Side-chain swaps in a minibinder against an aldolase

The target is 2,4-dihydroxyhept-2-ene-1,7-dioic acid aldolase from the Patescibacteria group.

Target sequence: MILDIKTIFQKFSTWNRLKFKIHISCEKNIVYFKEREIWWCALGKNIGYEQNGKNEKFERPVLILKKFNKNLLWALPLTSKQKNNRFYYKIDYAERSYVIILSQIRTISSKRLLRKIRTLSKNDFINIQTYVKSFL

Starting binder sequence: MSMRERIARRTAQTIARNMDKGELTRREARQTVRGLRELPVFFKVFRPVVSELARENPESEGLKILLELVNQ

Co-folded model of the target and the binder:
């Protein structure tokens, strides 16, 4: 129990150091991205039920929902945990199922984008946009 | 607080913080506001949220600029 708290604190500290490195990385590391793409993203350590990044890069796949400019975007996190309500949209990839969490829109810097995974089908993206618009 | 209000508040805070850090230019903030105007139901909530945040945080130049942009 006490070791779990210390481990949690250490992970938050490690993320804070990585977050600083990402922050000071200049424009030469900005990647080209488009709406509908799924990317590994440095989401870091977050609060409560918010999705966290995993491993030493604190990374998680995200769907790019809306691109505002080269620096700012709305992203939706993906999870392999199955959930069944109107805020969860199921997709299949490489013989596995993933869920896009429509209620956890994140406004993020493109500096957090690490590498592209794939582009979501046009039909799935249109459905997701429709669902998100229904509660925005 | 509604989900729409929560998302609006976090979006405004992120825009302002990035501007205050020099990570987002005025032109890029304008582009962002233009993109948000494409969601008219959301924007009806976003504009007063920006006004409220600007009142609560008078020291933020990013919020002052964002307030100007949403009222253009």
């Amino acid at each position: 129990m006490i070791l779990d708290i210390k481990t949690i604190f250490q992970k938050f500290s490690t993320w804070n150091r990585l977050k600083f490195k990402i922050h000071i990385s200049c424009e030469k590391n900005i990647v080209y991205f488009k709406e509908r793409e799924i990317w590994w993203c440095a989401l870091g350590k977050n609060i409560g039920y918010e999705q966290n990044g995993k491993n030493e890069k604190f990374e998680r796949p995200v769907l790019i929902l809306k691109k505002f400019n080269k620096n700012l975007l709305w992203a939706l996190p993906l999870t392999s945990k199955q959930k069944n309500n109107r805020f969860y949209y199921k997709i299949d990839y490489a013989e596995r199922s993933y869920v896009i969490i429509l209620s956890q829109i994140r406004t993020i810097s493109s500096k957090r984008l690490l590498r592209k995974i794939r582009t979501l089908s046009k039909n799935d993206f249109i459905n997701i946009q429709t669902y998100v618009k229904s509660f925005l | 607080m509604s989900m729409r209000e929560r998302i609006a508040r976090r979006t405004a805070q992120t825009i302002a913080r990035n501007m205050d850090k020099g990570e987002l230019t005025r032109r890029e903030a304008r582009q962002t506001v233009r993109g948000l105007r494409e969601l008219p139901v959301f924007f009806k909530v976003f504009r007063p949220v920006v006004s409220e945040l600007a009142r609560e945080n008078p020291e933020s130049e990013g919020l002052k600029i964002l307030l100007e942009l949403v009222n253009q």

Every structure and binding effect described here is predicted by computation rather than measured.

Mutant 1. The swap is Leu24 to Ser, in the loop between the binder's first two helices, where leucine rests against the target's Leu72. In silico, this should sharply lower affinity relative to the starting design. Ser24 makes no lasting target contact, and the binder's Glu28 also stops packing against the target's Asn69. Serine is probably too small and polar to hold the loop against a hydrophobic partner, and Leu24 stays.

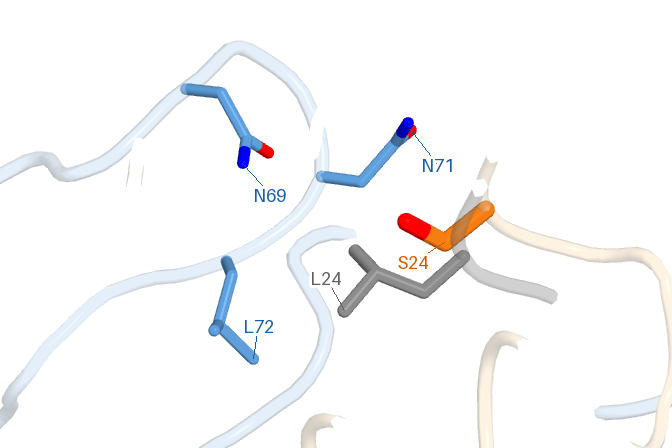
Leu24 to Ser, with the old side chain in gray, the new one in orange and the target's Asn69, Asn71 and Leu72 in blue. Here and below, any dashes link polar atoms that lie close in one sampled model; the text goes by what most predictions agree on, which may be fewer bonds.

Mutant 2. Leu36 to Arg changes a residue in the binder's second helix that lies against the target's Phe68 and Trp74. The predicted effect on binding is a severe impairment compared with the starting design. The mutant cannot be placed reliably on the target, plausibly because a long, charged side chain is costly to bury against these aromatic rings. Leu36 is retained.

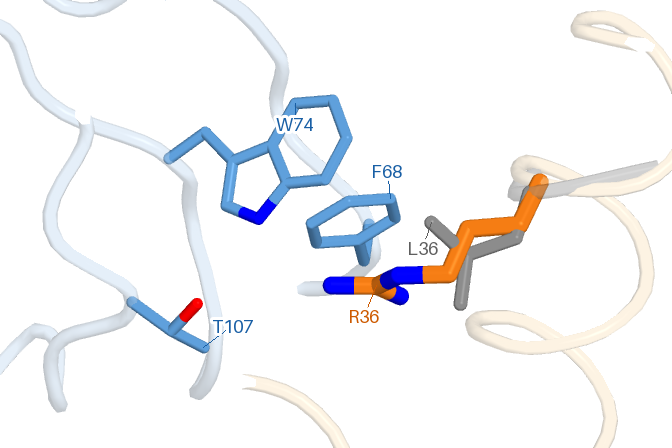
Leu36 to Arg, overlaid on the earlier design's pose beside the target's Phe68, Trp74 and Thr107.

Mutant 3. Thr14 to Val alters a position in the binder's first helix that touches Thr107, on a target strand. With this swap, the complex is predicted to form more readily than it does with the starting design. Val14 touches the same residue, so the contacts alone do not explain the gain. Replacing a hydroxyl with a methyl preserves the shape and may make the side chain easier to bury. This mutant becomes the best design so far.

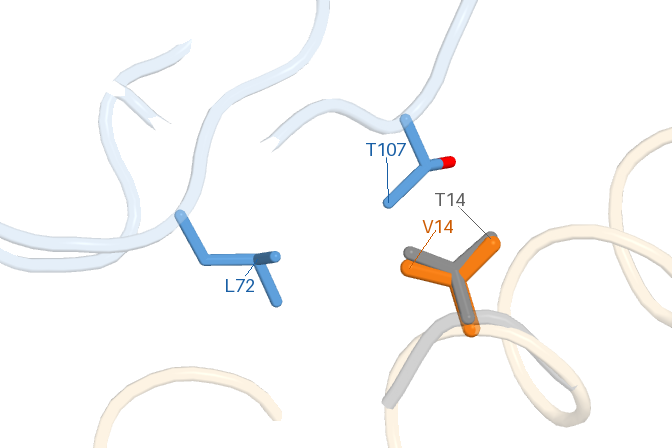
Thr14 to Val, shown with the target's Leu72 and Thr107.

Mutant 4. With Val14 in place, Leu36 to Gln puts a neutral amide where the binder's leucine meets the target's Phe68 and Trp74. Think of this swap as a large downgrade to predicted binding. No dependable bound structure emerges. Since glutamine is uncharged, the problem it shares with arginine is more likely the loss of leucine's hydrophobic fit than charge alone. The swap is dropped.

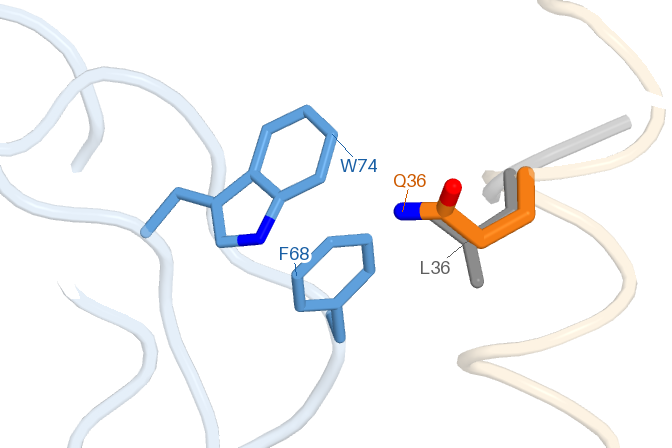
Leu36 to Gln, superimposed on the earlier design's pose with the target's Phe68 and Trp74.

Mutant 5. Lys44 to Arg exchanges one positive residue for another in the binder's third helix, where lysine has no persistent contact with the target. When this swap is tried, modelled binding holds about steady. Arg44 finds no lasting partner either, and keeping the same charge away from the interface presumably changes little. The best design so far keeps Lys44.

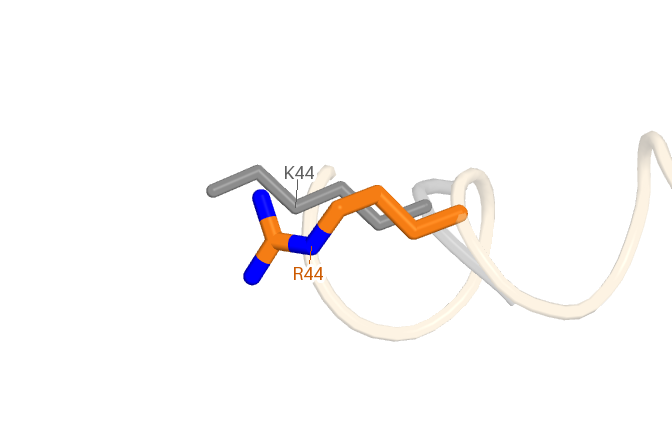
Lys44 to Arg, with no target residue near enough to be drawn.

Mutant 6. Thr32 to Val falls in the binder's second helix, where threonine sits against the target's Phe68 and Leu72 and hydrogen-bonds to its Asn69. As long as this swap is included, the binder is expected to fall far short of the best design so far. Val32 keeps both packing partners but cannot make the hydrogen bond. The binder's Leu24 and Glu28 also lose their packing against the target's Leu72 and Asn69, respectively. The hydroxyl, dispensable at position 14, seems here to align a whole stretch of the binder. Thr32 stays.

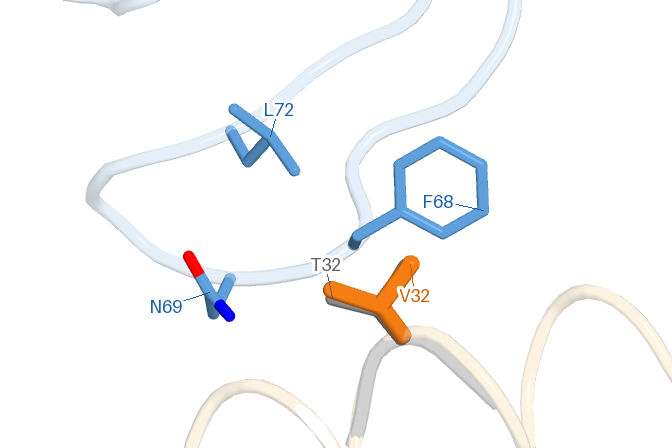
Thr32 to Val, beside the target's Phe68, Asn69 and Leu72.

Mutant 7. Leu36 to Tyr brings an aromatic ring to the binder position that contacts the target's Phe68 and Trp74. In silico, the swap should leave affinity far below that of the best design so far. The prediction settles on no trustworthy arrangement of the two proteins. Aromatic rings pack well together only when geometry allows, and tyrosine's rigid, hydroxyl-tipped ring may not fit the space leucine fills. Leucine is kept.

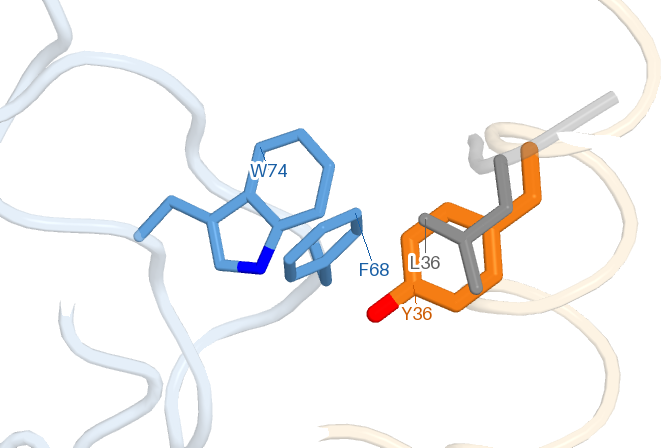
Leu36 to Tyr, laid onto the earlier design's pose near the target's Phe68 and Trp74.

Mutant 8. Phe42 to Tyr adds a hydroxyl to a ring in the binder's third helix. The phenylalanine nestles against the target's Trp74 and Leu136, and its backbone hydrogen-bonds to that of Leu136. The computed verdict on binding is a major impairment. How this mutant would sit on the target is unresolved, but the hydroxyl may crowd its neighbours or be buried without a partner. The swap is not carried forward.

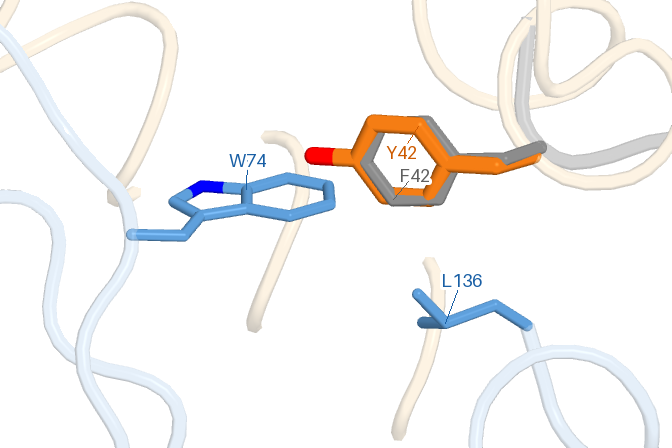
Phe42 to Tyr, overlaid on the earlier design's pose with the target's Trp74 and Leu136.

Mutant 9. Val14 to Gly removes a binder side chain that leans on the target's Thr107. If the binder undergoes this swap, the complex is predicted to form far less readily, and no reliable binding mode is found. Glycine offers nothing to pack with and tends to destabilize helices, either of which could account for the loss. Val14 remains.

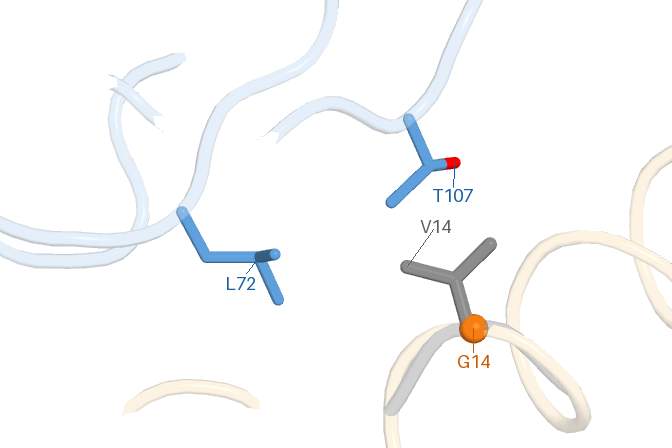
Val14 to Gly, placed on the earlier design's pose beside the target's Leu72 and Thr107.

Mutant 10. Lys21 to Ile changes the end of the binder's first helix, where lysine lies against the target's His23. Think of this swap as a downgrade to predicted binding. Ile21 still touches His23, so the contacts give no clear cause. A flexible, charged side chain may suit this edge of the interface better than a branched hydrophobic one. The best design so far retains Lys21.

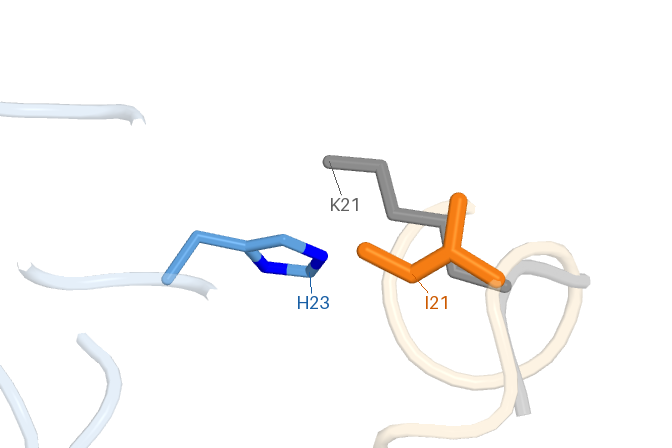
Lys21 to Ile, next to the target's His23.

Mutant 11. Phe42 to Asn substitutes a small amide for the binder ring that meets the target's Trp74 and Leu136. With the swap made, modelled binding drops steeply, and the mutant has no well-defined position on the target. Asparagine probably cannot cover the nonpolar surface that phenylalanine does, and its amide is costly to remove from water. Phe42 stays.

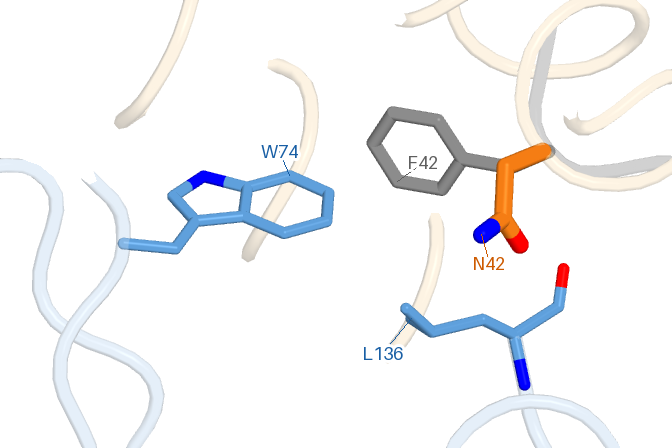
Phe42 to Asn, superimposed on the earlier design's pose near the target's Trp74 and Leu136.

Mutant 12. Asn18 to Met lies in the binder's first helix, one turn beyond Val14, where asparagine only grazes the target's Leu72. As long as it carries this swap, the binder is expected to outbind the best design so far. Met18 packs against the target's Asn71, Leu72 and Ser109, and the binder's Ile15 now reaches Leu72 as well. The longer, flexible, nonpolar side chain appears to fill space that asparagine leaves open. Met18 is carried forward alongside Val14.

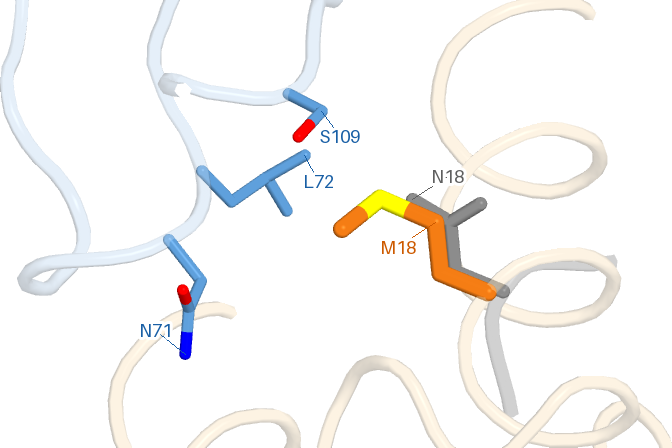
Asn18 to Met, shown with the target's Asn71, Leu72 and Ser109.

Mutant 13. Leu24 to Phe enlarges the binder loop residue that touches the target's Leu72. In silico, this should greatly lower affinity relative to the design with Val14 and Met18. The resulting complex is too uncertain for its contacts to be read. Since both small, polar serine and large, nonpolar phenylalanine fare badly, the site seems to depend on leucine's size and shape. Leu24 is retained.

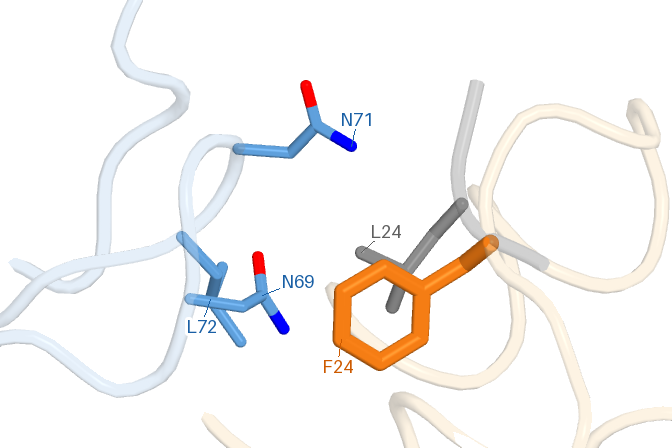
Leu24 to Phe, beside the target's Asn69, Asn71 and Leu72.

Mutant 14. Arg4 to Ile sits near the start of the binder's first helix. The arginine hydrogen-bonds to the backbone of the target's last residues, Phe135 and Leu136, and also rests against Leu136. The predicted consequence for binding is a severe impairment, with no convincing docked structure. Isoleucine's shorter side chain cannot donate hydrogen bonds, so it probably gives up a hold on the end of the target chain. Arg4 stays.

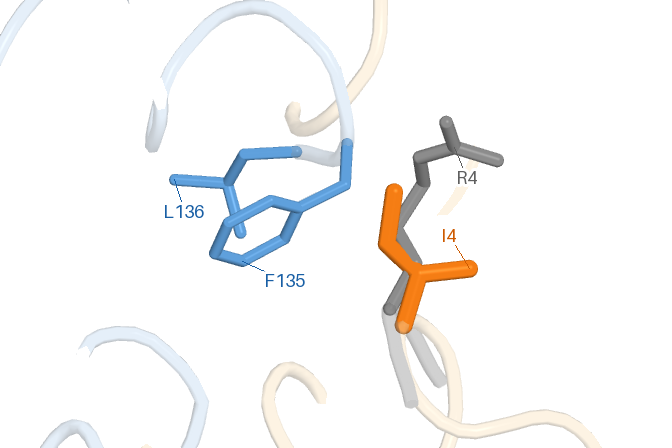
Arg4 to Ile, laid onto the earlier design's pose with the target's Phe135 and Leu136.

Mutant 15. Ile7 to His changes a residue of the binder's first helix that is tucked against the target's Trp74, Ile105 and Leu136. If the binder takes this swap, the complex is predicted to form much less readily. The binder adopts a different pose, with His7 against the target's Thr130 and Lys133. This suggests that the polar ring is a poor match for the original hydrophobic cluster, and that the new contacts do not compensate. Ile7 is kept.

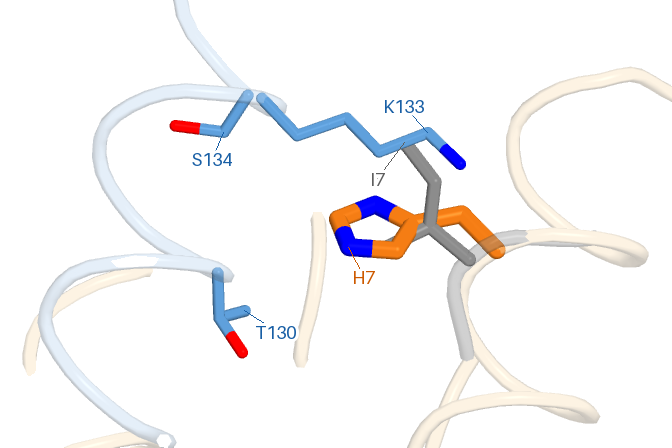
Ile7 to His, with the old binder laid onto the mutant's pose beside the target's Thr130, Lys133 and Ser134.

Mutant 16. Val14 to Leu lengthens a binder side chain that contacts the target's Thr107. Think of this swap as a large downgrade to computed binding. The binder's placement becomes unreliable, even though leucine is hydrophobic and generally favors helices. Taken with threonine and glycine, the result points to a tight space suited to a compact side chain that branches close to the backbone. Valine remains.

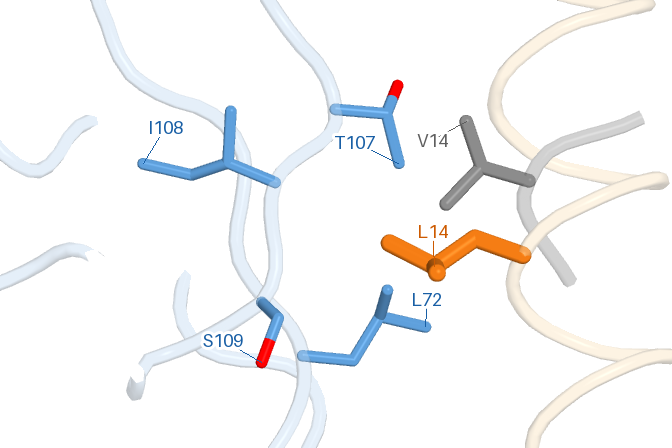
Val14 to Leu, shown with the target's Leu72, Thr107, Ile108 and Ser109.

Mutant 17. Phe42 to Leu puts a smaller hydrophobic side chain where the binder's ring lies against the target's Trp74 and Leu136. When it is tried, modelled binding drops far below that of the best design so far, and no credible complex emerges. Together with tyrosine and asparagine, leucine suggests that this site needs a broad, flat, wholly nonpolar ring. The swap is dropped.

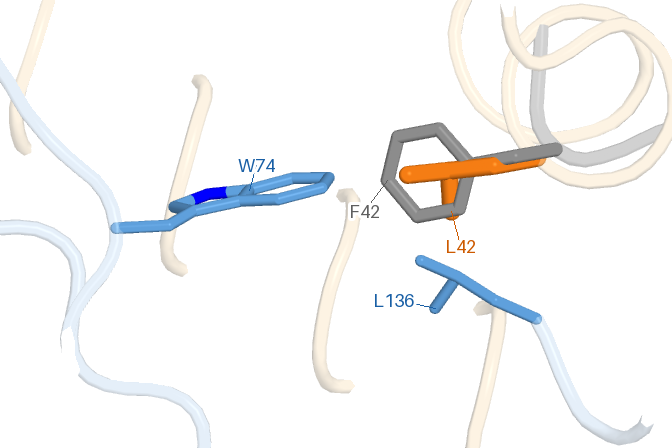
Phe42 to Leu, overlaid on the earlier design's pose beside the target's Trp74 and Leu136.

The best design overall is mutant 12, which combines Thr14 to Val with Asn18 to Met. It is predicted to bind far better than the starting design, and its interface is modelled with confidence.

Final binder sequence: MSMRERIARRTAQVIARMMDKGELTRREARQTVRGLRELPVFFKVFRPVVSELARENPESEGLKILLELVNQ

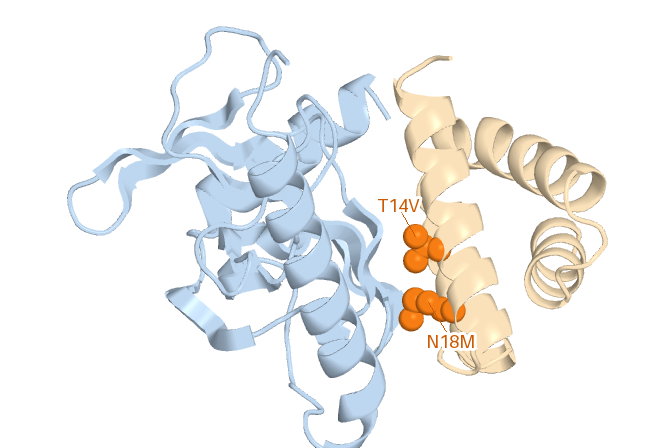
The whole final complex, with the target in pale blue, the binder in pale orange and the changed side chains, Val14 and Met18, as orange spheres.

Against this target, the predictions favor closely fitted nonpolar side chains over the surface formed by its Phe68, Leu72, Trp74, Ile105 and Leu136. The binder supplies these through Ile7, Leu24, Leu36 and Phe42. Along the binder's first helix, compact valine is preferred at position 14, facing the target's Thr107, and longer methionine at position 18, reaching the target's Asn71, Leu72 and Ser109.

The predictions also favor specific polar groups around this core: the binder's Arg4 for the end of the target's backbone, its Thr32 hydroxyl for the target's Asn69 and, less strongly, its Lys21 beside the target's His23. In the final model, the binder's Arg10 and Glu38 form salt bridges with the target's Glu50 and Lys66, respectively, and the binder's Thr11, Glu23 and Glu28 add hydrogen bonds, although no mutant tests these positions.

The swaps to avoid, by these predictions, are those that put polar or charged groups into the hydrophobic contacts, remove the hydrogen bonds at binder positions 4 and 32, or leave position 14 without a side chain. Hydrophobicity alone is not enough: leucine is the favored residue at binder positions 24 and 36, yet it greatly weakens predicted binding at 14 and 42, so each side chain has to match the size and shape of its own site.